# Fitting a minibinder to a bacterial globin-sensor domain

The binder covers a mostly helical surface of a bacterial globin-sensor domain, where hydrophobic side chains lie among arginines, histidines and acidic residues.

Target sequence: MNAQASEKVLNRKLAMLGVDDRVRATLRPVARTLDVFLDGIVERFYGHMRTFPEGRRIFAEPAMVESLKARQMAHWKRLFECRLDADYMAHALRIGRAHYDRGVAPYLYIAGYNFFQCELMGAVSDQFRGDRRLTDMLTSITRVVSLDMDLAISVYTREIWNRRDETVEI

Starting binder sequence: GKSYDEKELQKLLRNLREGDDNSFALFFAFQYAKENPDDQEEVARRILEAIPNEDDKKLFESAVKS

The two are predicted to dock like this:
């Protein structure tokens, strides 16, 4: 289903989630300030995950974790720049496939997105306290995080969906 | 045969080859090498050959030796 990664699928997801040029404009000042707080959020994410057996097994090697941190920071910056094109989608799907092929439970993946979303909303609320745009900034964050999370999990759900198409319903 | 699952390794190698910006593919491949200590040298060598990015190759080599 290479056509499922097509521009049609991406455009439909963007439209349904309400990710448009207004969202991009609203997130621009947020994207410019990500460097102020994103490194701290990423540090706290790995600290949070290491309080669980699952996280300790995944993130045991410091040098590998440092590489993941840098890549996650780059990914979040890319997302908030709202350059949400076919290359972005292909990248997000490749990451999802790596998790799926390793048998990482989808609830761990969702928990990670929840942690980042909560931390980002808190940081943006602090950074833009009193700004008239704050509510729109927070809802815009929700829209783009929802897109990214859907793409991350879509490898799992597509496998279930494809089996439904290939099998007679019982 | 080998102490590791060839089908699992092939999935990891494919994920490494398909995208040089996929840090989780590299991370999972590293974990797989550590999970198979009896054949770690062979598994690590095959992973290293599949890594497309030279900086990632250096990172992997350093991490496996530690």
């Amino acid at each position: 289903m290479n056509a499922q990664a097509s521009e049609k699928v991406l455009n439909r997801k963007l439209a349904m989630l309400g990710v448009d040029d207004r969202v991009r404009a609203t997130l621009r000042p947020v994207a410019r300030t990500l460097d102020v707080f994103l490194d701290g959020i990423v540090e706290r994410f790995y600290g949070h995950m290491r309080t669980f057996p699952e996280g300790r097994r995944i993130f045991a090697e410091p040098a590998m974790v440092e590489s993941l941190k840098a890549r996650q920071m780059a990914h979040w910056k890319r997302l908030f720049e709202c350059r949400l094109d076919a290359d972005y989608m292909a990248h997000a799907l490749r990451i999802g496939r790596a998790h799926y092929d390793r048998g990482v439970a989808p609830y761990l993946y969702i928990a990670g997105y929840n942690f980042f979303q909560c931390e980002l909303m808190g940081a943006v609320s602090d950074q833009f306290r009193g700004d008239r745009r704050l509510t729109d900034m927070l809802t815009s964050i929700t829209r783009v995080v929802s897109l990214d999370m859907d793409l991350a999990i879509s490898v799992y759900t597509r496998e279930i969906w494809n089996r439904r198409d290939e099998t007679v319903e019982i | 045969g080998k102490s590791y699952d060839e089908k699992e390794l092939q999935k990891l190698l494919r994920n490494l080859r398909e995208g040089d910006d996929n840090s989780f593919a590299l991370f999972f491949a590293f974990q797989y090498a550590k999970e198979n200590p009896d054949d770690q040298e062979e598994v690590a060598r095959r992973i290293l050959e599949a890594i497309p990015n030279e900086d990632d190759k250096k990172l992997f080599e350093s991490a496996v030796k530690s």

All structures and outcomes here are computed, not measured, with each mutation's effect inferred from a model of the complex. Mutations are in the binder, and each mutant is built on and compared with the reference, the best design so far.

## 1. Y32D and E35K

Would ordering Y32D with E35K give me a better binder?

Prediction: No, a far worse one. In helix 2, Y32 grazes target R102 and E35 forms a salt bridge with it. Lysine could repel that arginine, but the mutant cannot be placed reliably, and neither mutation can be blamed alone.

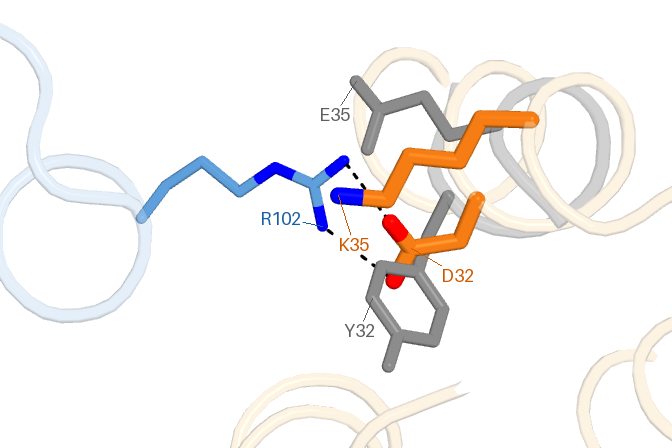
Y32D and E35K beside target R102, with old side chains gray, new ones orange and target residues blue. Only one of the repeated predictions is pictured each time, with dashes for its possible hydrogen bonds; the description keeps to bonds found in a majority of the models.

## 2. D21H

Could D21H boost binding?

Prediction: No, it likely reduces it. Loop residue D21 packs against and hydrogen-bonds to target H91, and forms a salt bridge with target R94. Histidine holds no lasting contact, suggesting that this basic patch prefers a carboxylate.

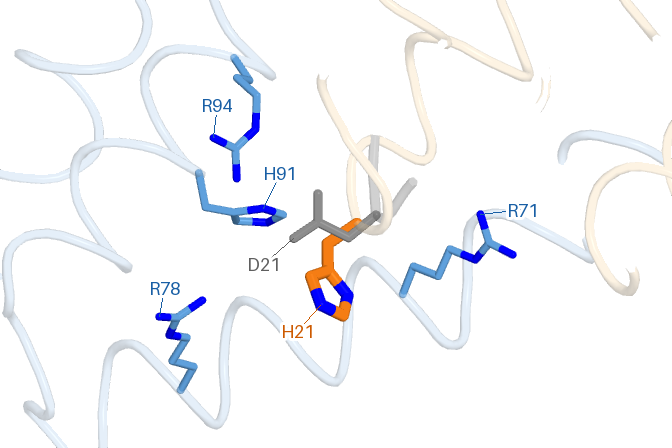
D21H with target R71, R78, H91 and R94.

## 3. F30Q

True or false: F30Q would outperform the reference.

Prediction: False, it would underperform. F30, in helix 2, rests on target E61 and M64. Polar glutamine probably covers the methionine less well, though the mutant's placement is too uncertain to confirm this.

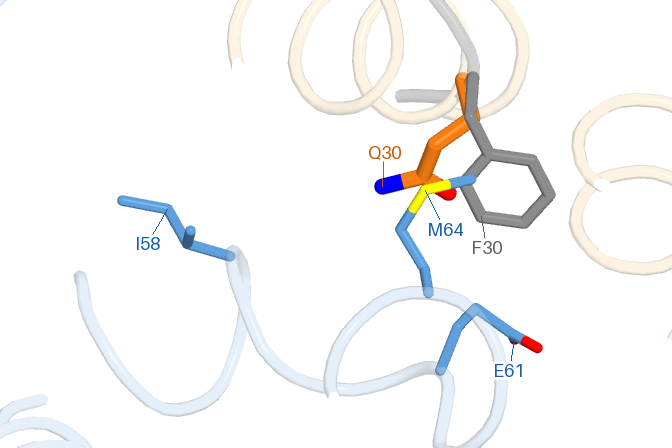
F30Q with target I58, E61 and M64.

## 4. R14E and E18I

Is R14E with E18I harmful or helpful to the complex?

Prediction: Harmful. In helix 1, R14 pairs with target D101 while lying near the like-charged target R97, and E18 brushes target R94 and R97. Glutamate might repel D101, and isoleucine removes a negative charge near the arginines. With no dependable model of the complex, the cause stays open.

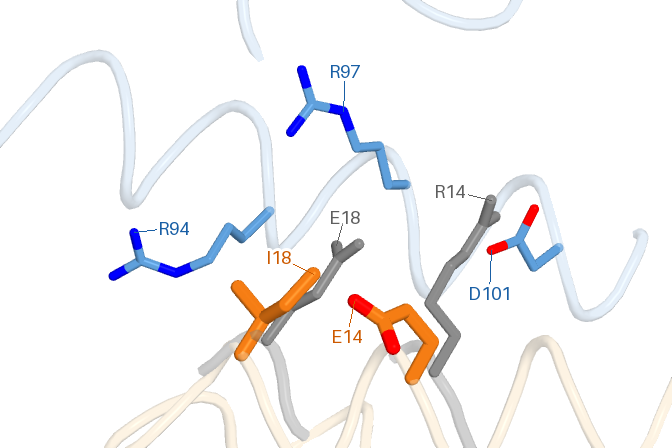
R14E and E18I with target R94, R97 and D101.

## 5. R14Q and E18K

Would R14Q with E18K give me a better binder?

Prediction: No, a worse one. Glutamine cannot form the salt bridge to target D101, and lysine brings positive charge toward target R94 and R97. Again the binding arrangement is uncertain, and the mutations' effects cannot be separated.

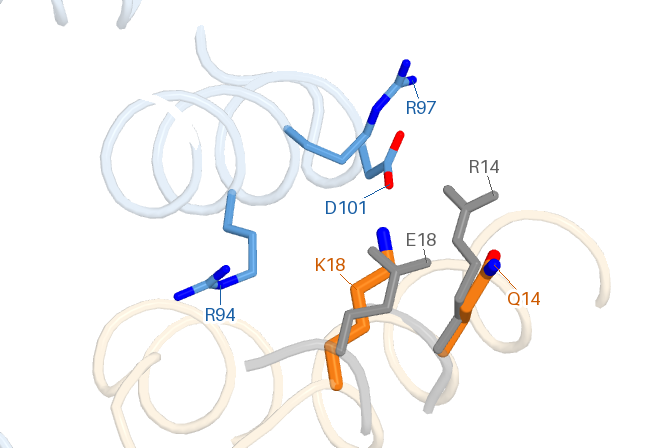
R14Q and E18K with target R94, R97 and D101.

## 6. L12Y

Could L12Y strengthen binding?

Prediction: Yes, it likely does. L12, in helix 1, lies against target R102. Tyrosine keeps that packing and adds a hydrogen bond, while binder Q31 also gains one to R102. A ring bearing a hydroxyl seems well suited to arginine's flat, polar end. This mutant becomes the reference.

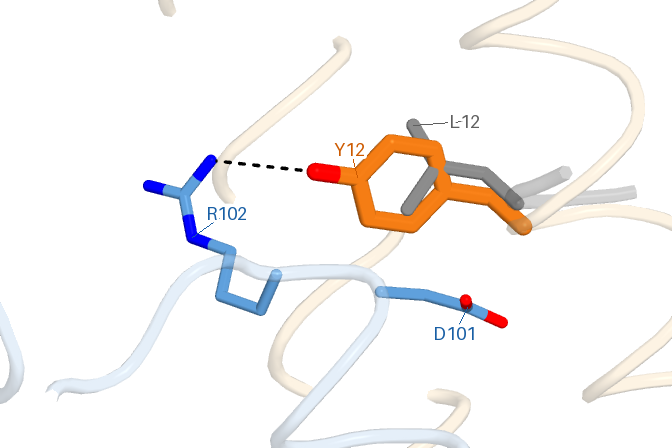
L12Y with target D101 and R102.

## 7. F24W

True or false: F24W would bind better than the reference.

Prediction: True. F24, in helix 2, nestles against target L68, I95 and H99. Tryptophan retains these and reaches target F59 and Q72, so the larger ring probably fills the hollow better, although binder N15 loses touch with target A98. F24W is carried forward.

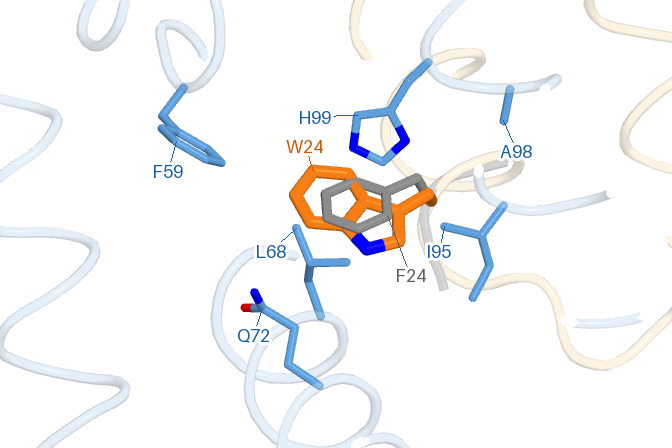
F24W with target F59, L68, Q72, I95, A98 and H99.

## 8. S23G and F27L

Does S23G with F27L harm or help the complex?

Prediction: It helps. In helix 2, S23 leans on target R71, whereas glycine only skims R71 and L68. F27 contacts target F59, M64, V65 and L68, while leucine settles on I58 and M64.

Binder Q31 gains packing on target I58 and a hydrogen bond to the target R57 backbone. Binder D21 trades a salt bridge with target R71 for a hydrogen bond to target H91, and binder A63 leaves target M64. Smaller side chains may let the helix seat better, but neither mutation earns sole credit. Both join the reference.

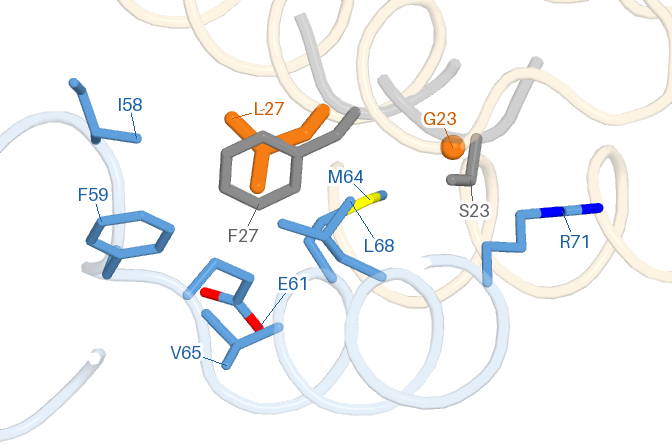
S23G and F27L with target I58, F59, E61, M64, V65, L68 and R71.

## 9. F28M

Would ordering F28M get me a better binder?

Prediction: No, a much worse one. F28, in helix 2, fits against target A98, H99, R102 and V104. Methionine keeps only H99 and R102, and the binder loop rearranges its hydrogen bonds to target H91 and R94. A flexible chain apparently cannot replace the broad, rigid ring.

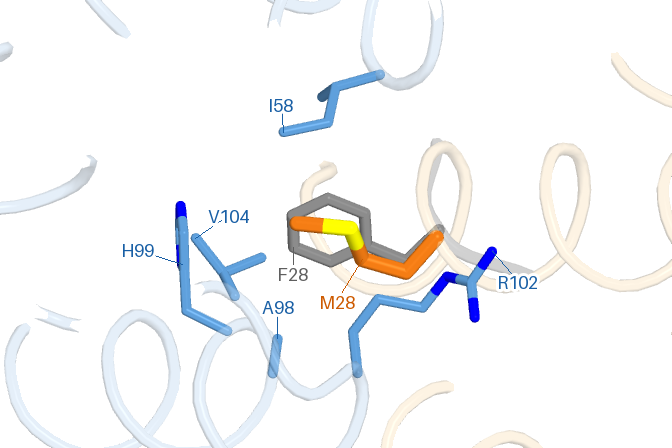
F28M with target I58, A98, H99, R102 and V104.

## 10. L27D

Could L27D raise affinity for the target?

Prediction: No, it likely lowers it. Aspartate gives up leucine's contacts with target I58 and M64 and touches L68 instead, while binder F60 also loses M64. Placing a charge among hydrophobic side chains is probably costly.

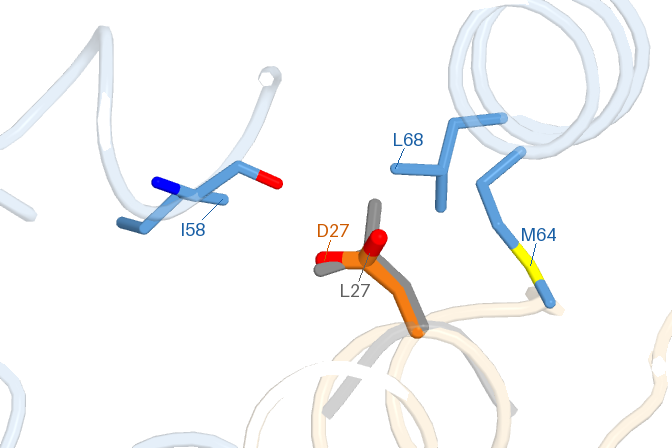
L27D with target I58, M64 and L68.

## 11. E35D

True or false: E35D would beat the reference.

Prediction: False, the two would tie. The shorter acid loses the salt bridge to target R102, and binder Y12 loses its hydrogen bond there. Neither link appears essential in this design. The reference keeps E35.

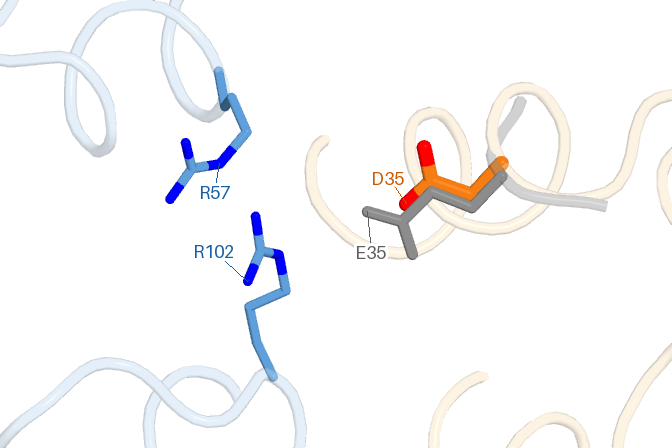
E35D with target R57 and R102.

## 12. D20A

Is D20A harmful or helpful?

Prediction: Neither; roughly neutral. Either side chain at this loop position hardly reaches target R71. Binder N22 gains packing on target I95 as binder D21 loses its hydrogen bond to target H91, with little net effect. The reference stands.

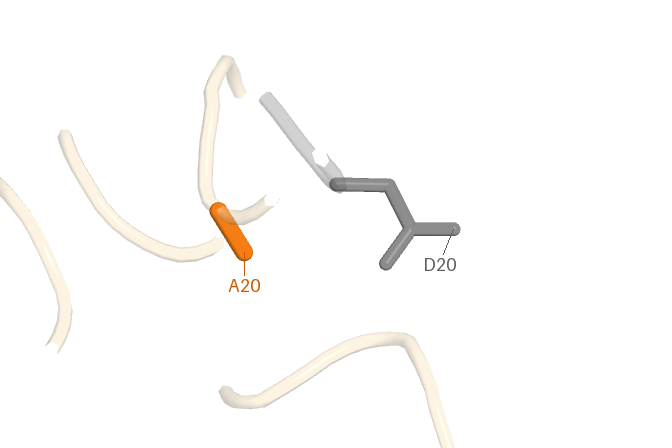
D20A, with no target residue close enough to be drawn.

## 13. G23N and L26V

Would G23N with L26V give me a better binder?

Prediction: No, a worse one. Asparagine hydrogen-bonds to target S67 and packs on target R71, which binder D21 now engages at the expense of its hydrogen bond to target H91. In the same helix, valine touches target M64 as L26 does. However, binder L27 and Q31 both lose their packing on target I58, which may outweigh the new polar contacts. Either mutation could be responsible.

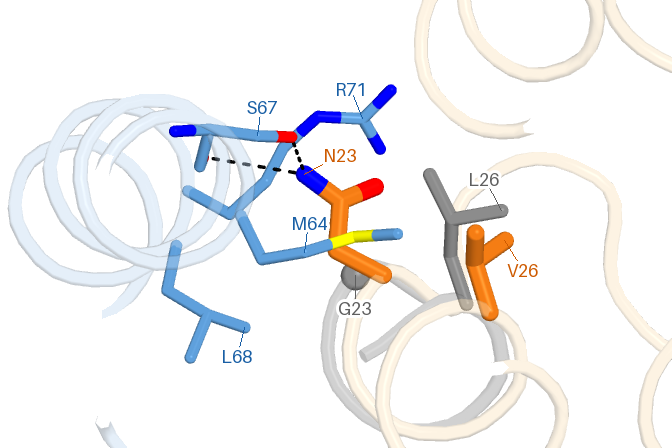
G23N and L26V with target M64, S67, L68 and R71.

## 14. R14T

Could R14T boost binding?

Prediction: No, binding likely stays level. Threonine makes no persistent contact, shedding both the attraction to target D101 and the repulsion from target R97, which may cancel. This hints that mutants 4 and 5 suffer from losing E18 or from their particular replacements, rather than simply from losing arginine. R14 stays.

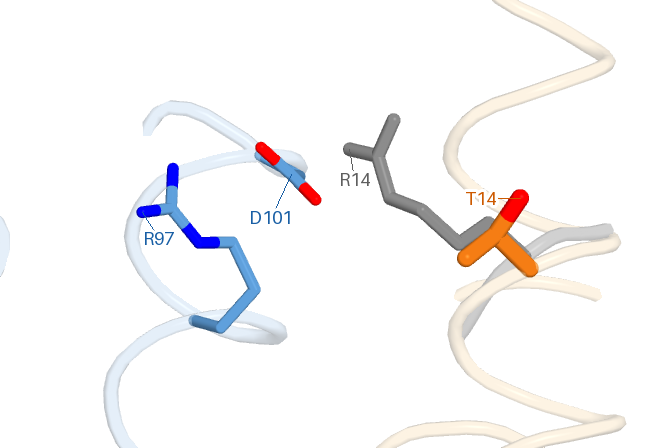
R14T with target R97 and D101.

## 15. L27I

True or false: L27I would outperform the reference.

Prediction: False, they would be about equal. Isoleucine keeps target I58 and M64 and adds L68. Binder D20 takes over hydrogen bonding to target H91 from D21, while binder N22 and Q31 lose bonds to the backbones of target R94 and I58, respectively. Either branched hydrophobic residue seems to fit, and L27 stays.

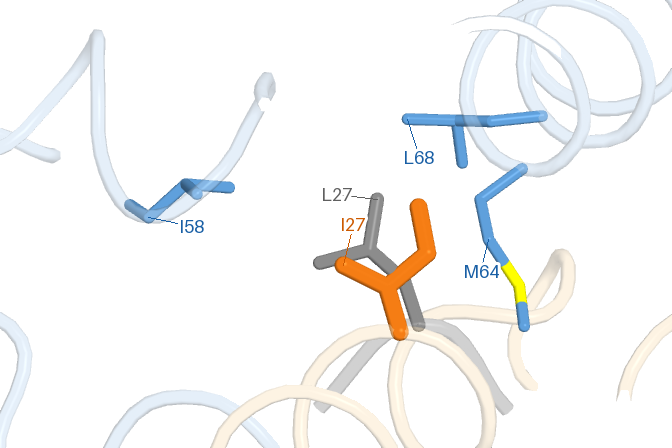
L27I with target I58, M64 and L68.

## 16. N15D

Is N15D harmful or helpful to the complex?

Prediction: Neither. N15, in helix 1, hydrogen-bonds to target D101. Aspartate instead touches target A98 and puts a like charge near D101. The contacts do not explain why this costs so little. The reference is unchanged.

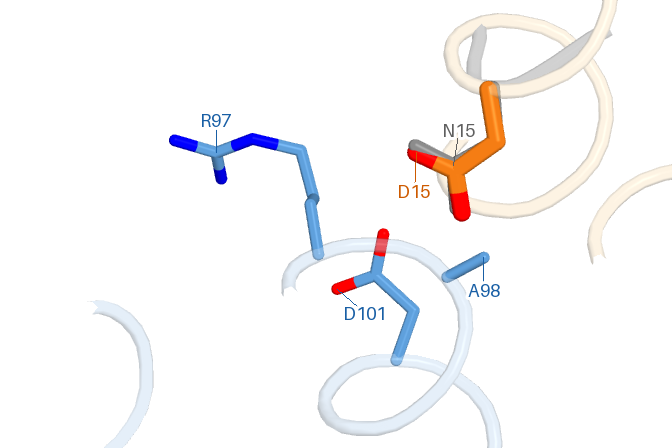
N15D with target R97, A98 and D101.

## What the predictions favor

The best design overall is mutant 8, carrying L12Y, S23G, F24W and F27L. It is predicted to bind far better than the starting design, with a confidently modelled interface.

Final binder sequence: GKSYDEKELQKYLRNLREGDDNGWALLFAFQYAKENPDDQEEVARRILEAIPNEDDKKLFESAVKS

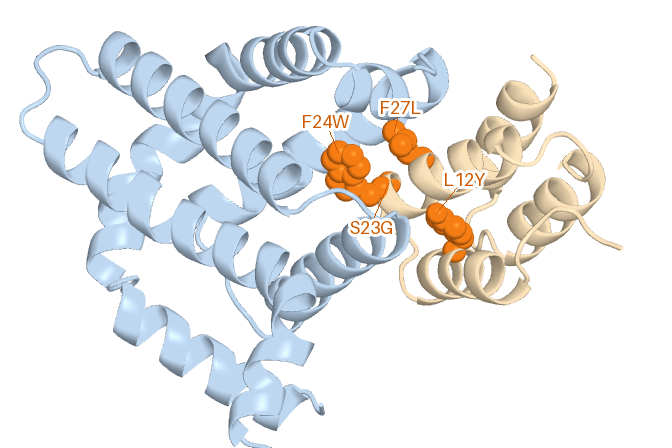
The final complex, with the target pale blue, the binder pale orange and side chains that differ from the start as orange spheres.

The predictions favor a hydrophobic face on binder helix 2. Position 24 suits tryptophan, against target F59, L68, I95 and H99, and position 28 suits phenylalanine, against target A98, H99, R102 and V104. Around target M64, they favor leucine or isoleucine at 27 and phenylalanine at 30. Glycine at 23 and leucine at 26 are favored too, though neither is tested alone.

At the edges, the preferred residues are tyrosine at 12, facing target R102, and aspartate at 21, facing target H91 and R94. Binder positions 14, 15, 20 and 35 each tolerate the single substitution tried.

The predictions argue against methionine at 28, aspartate at 27, glutamine at 30 and histidine at 21. They also disfavor the paired mutations tried at 14 and 18, at 23 and 26, and especially at 32 and 35. Above all, they favor preserving hydrophobic packing, since extra hydrogen bonds do not guarantee a better design.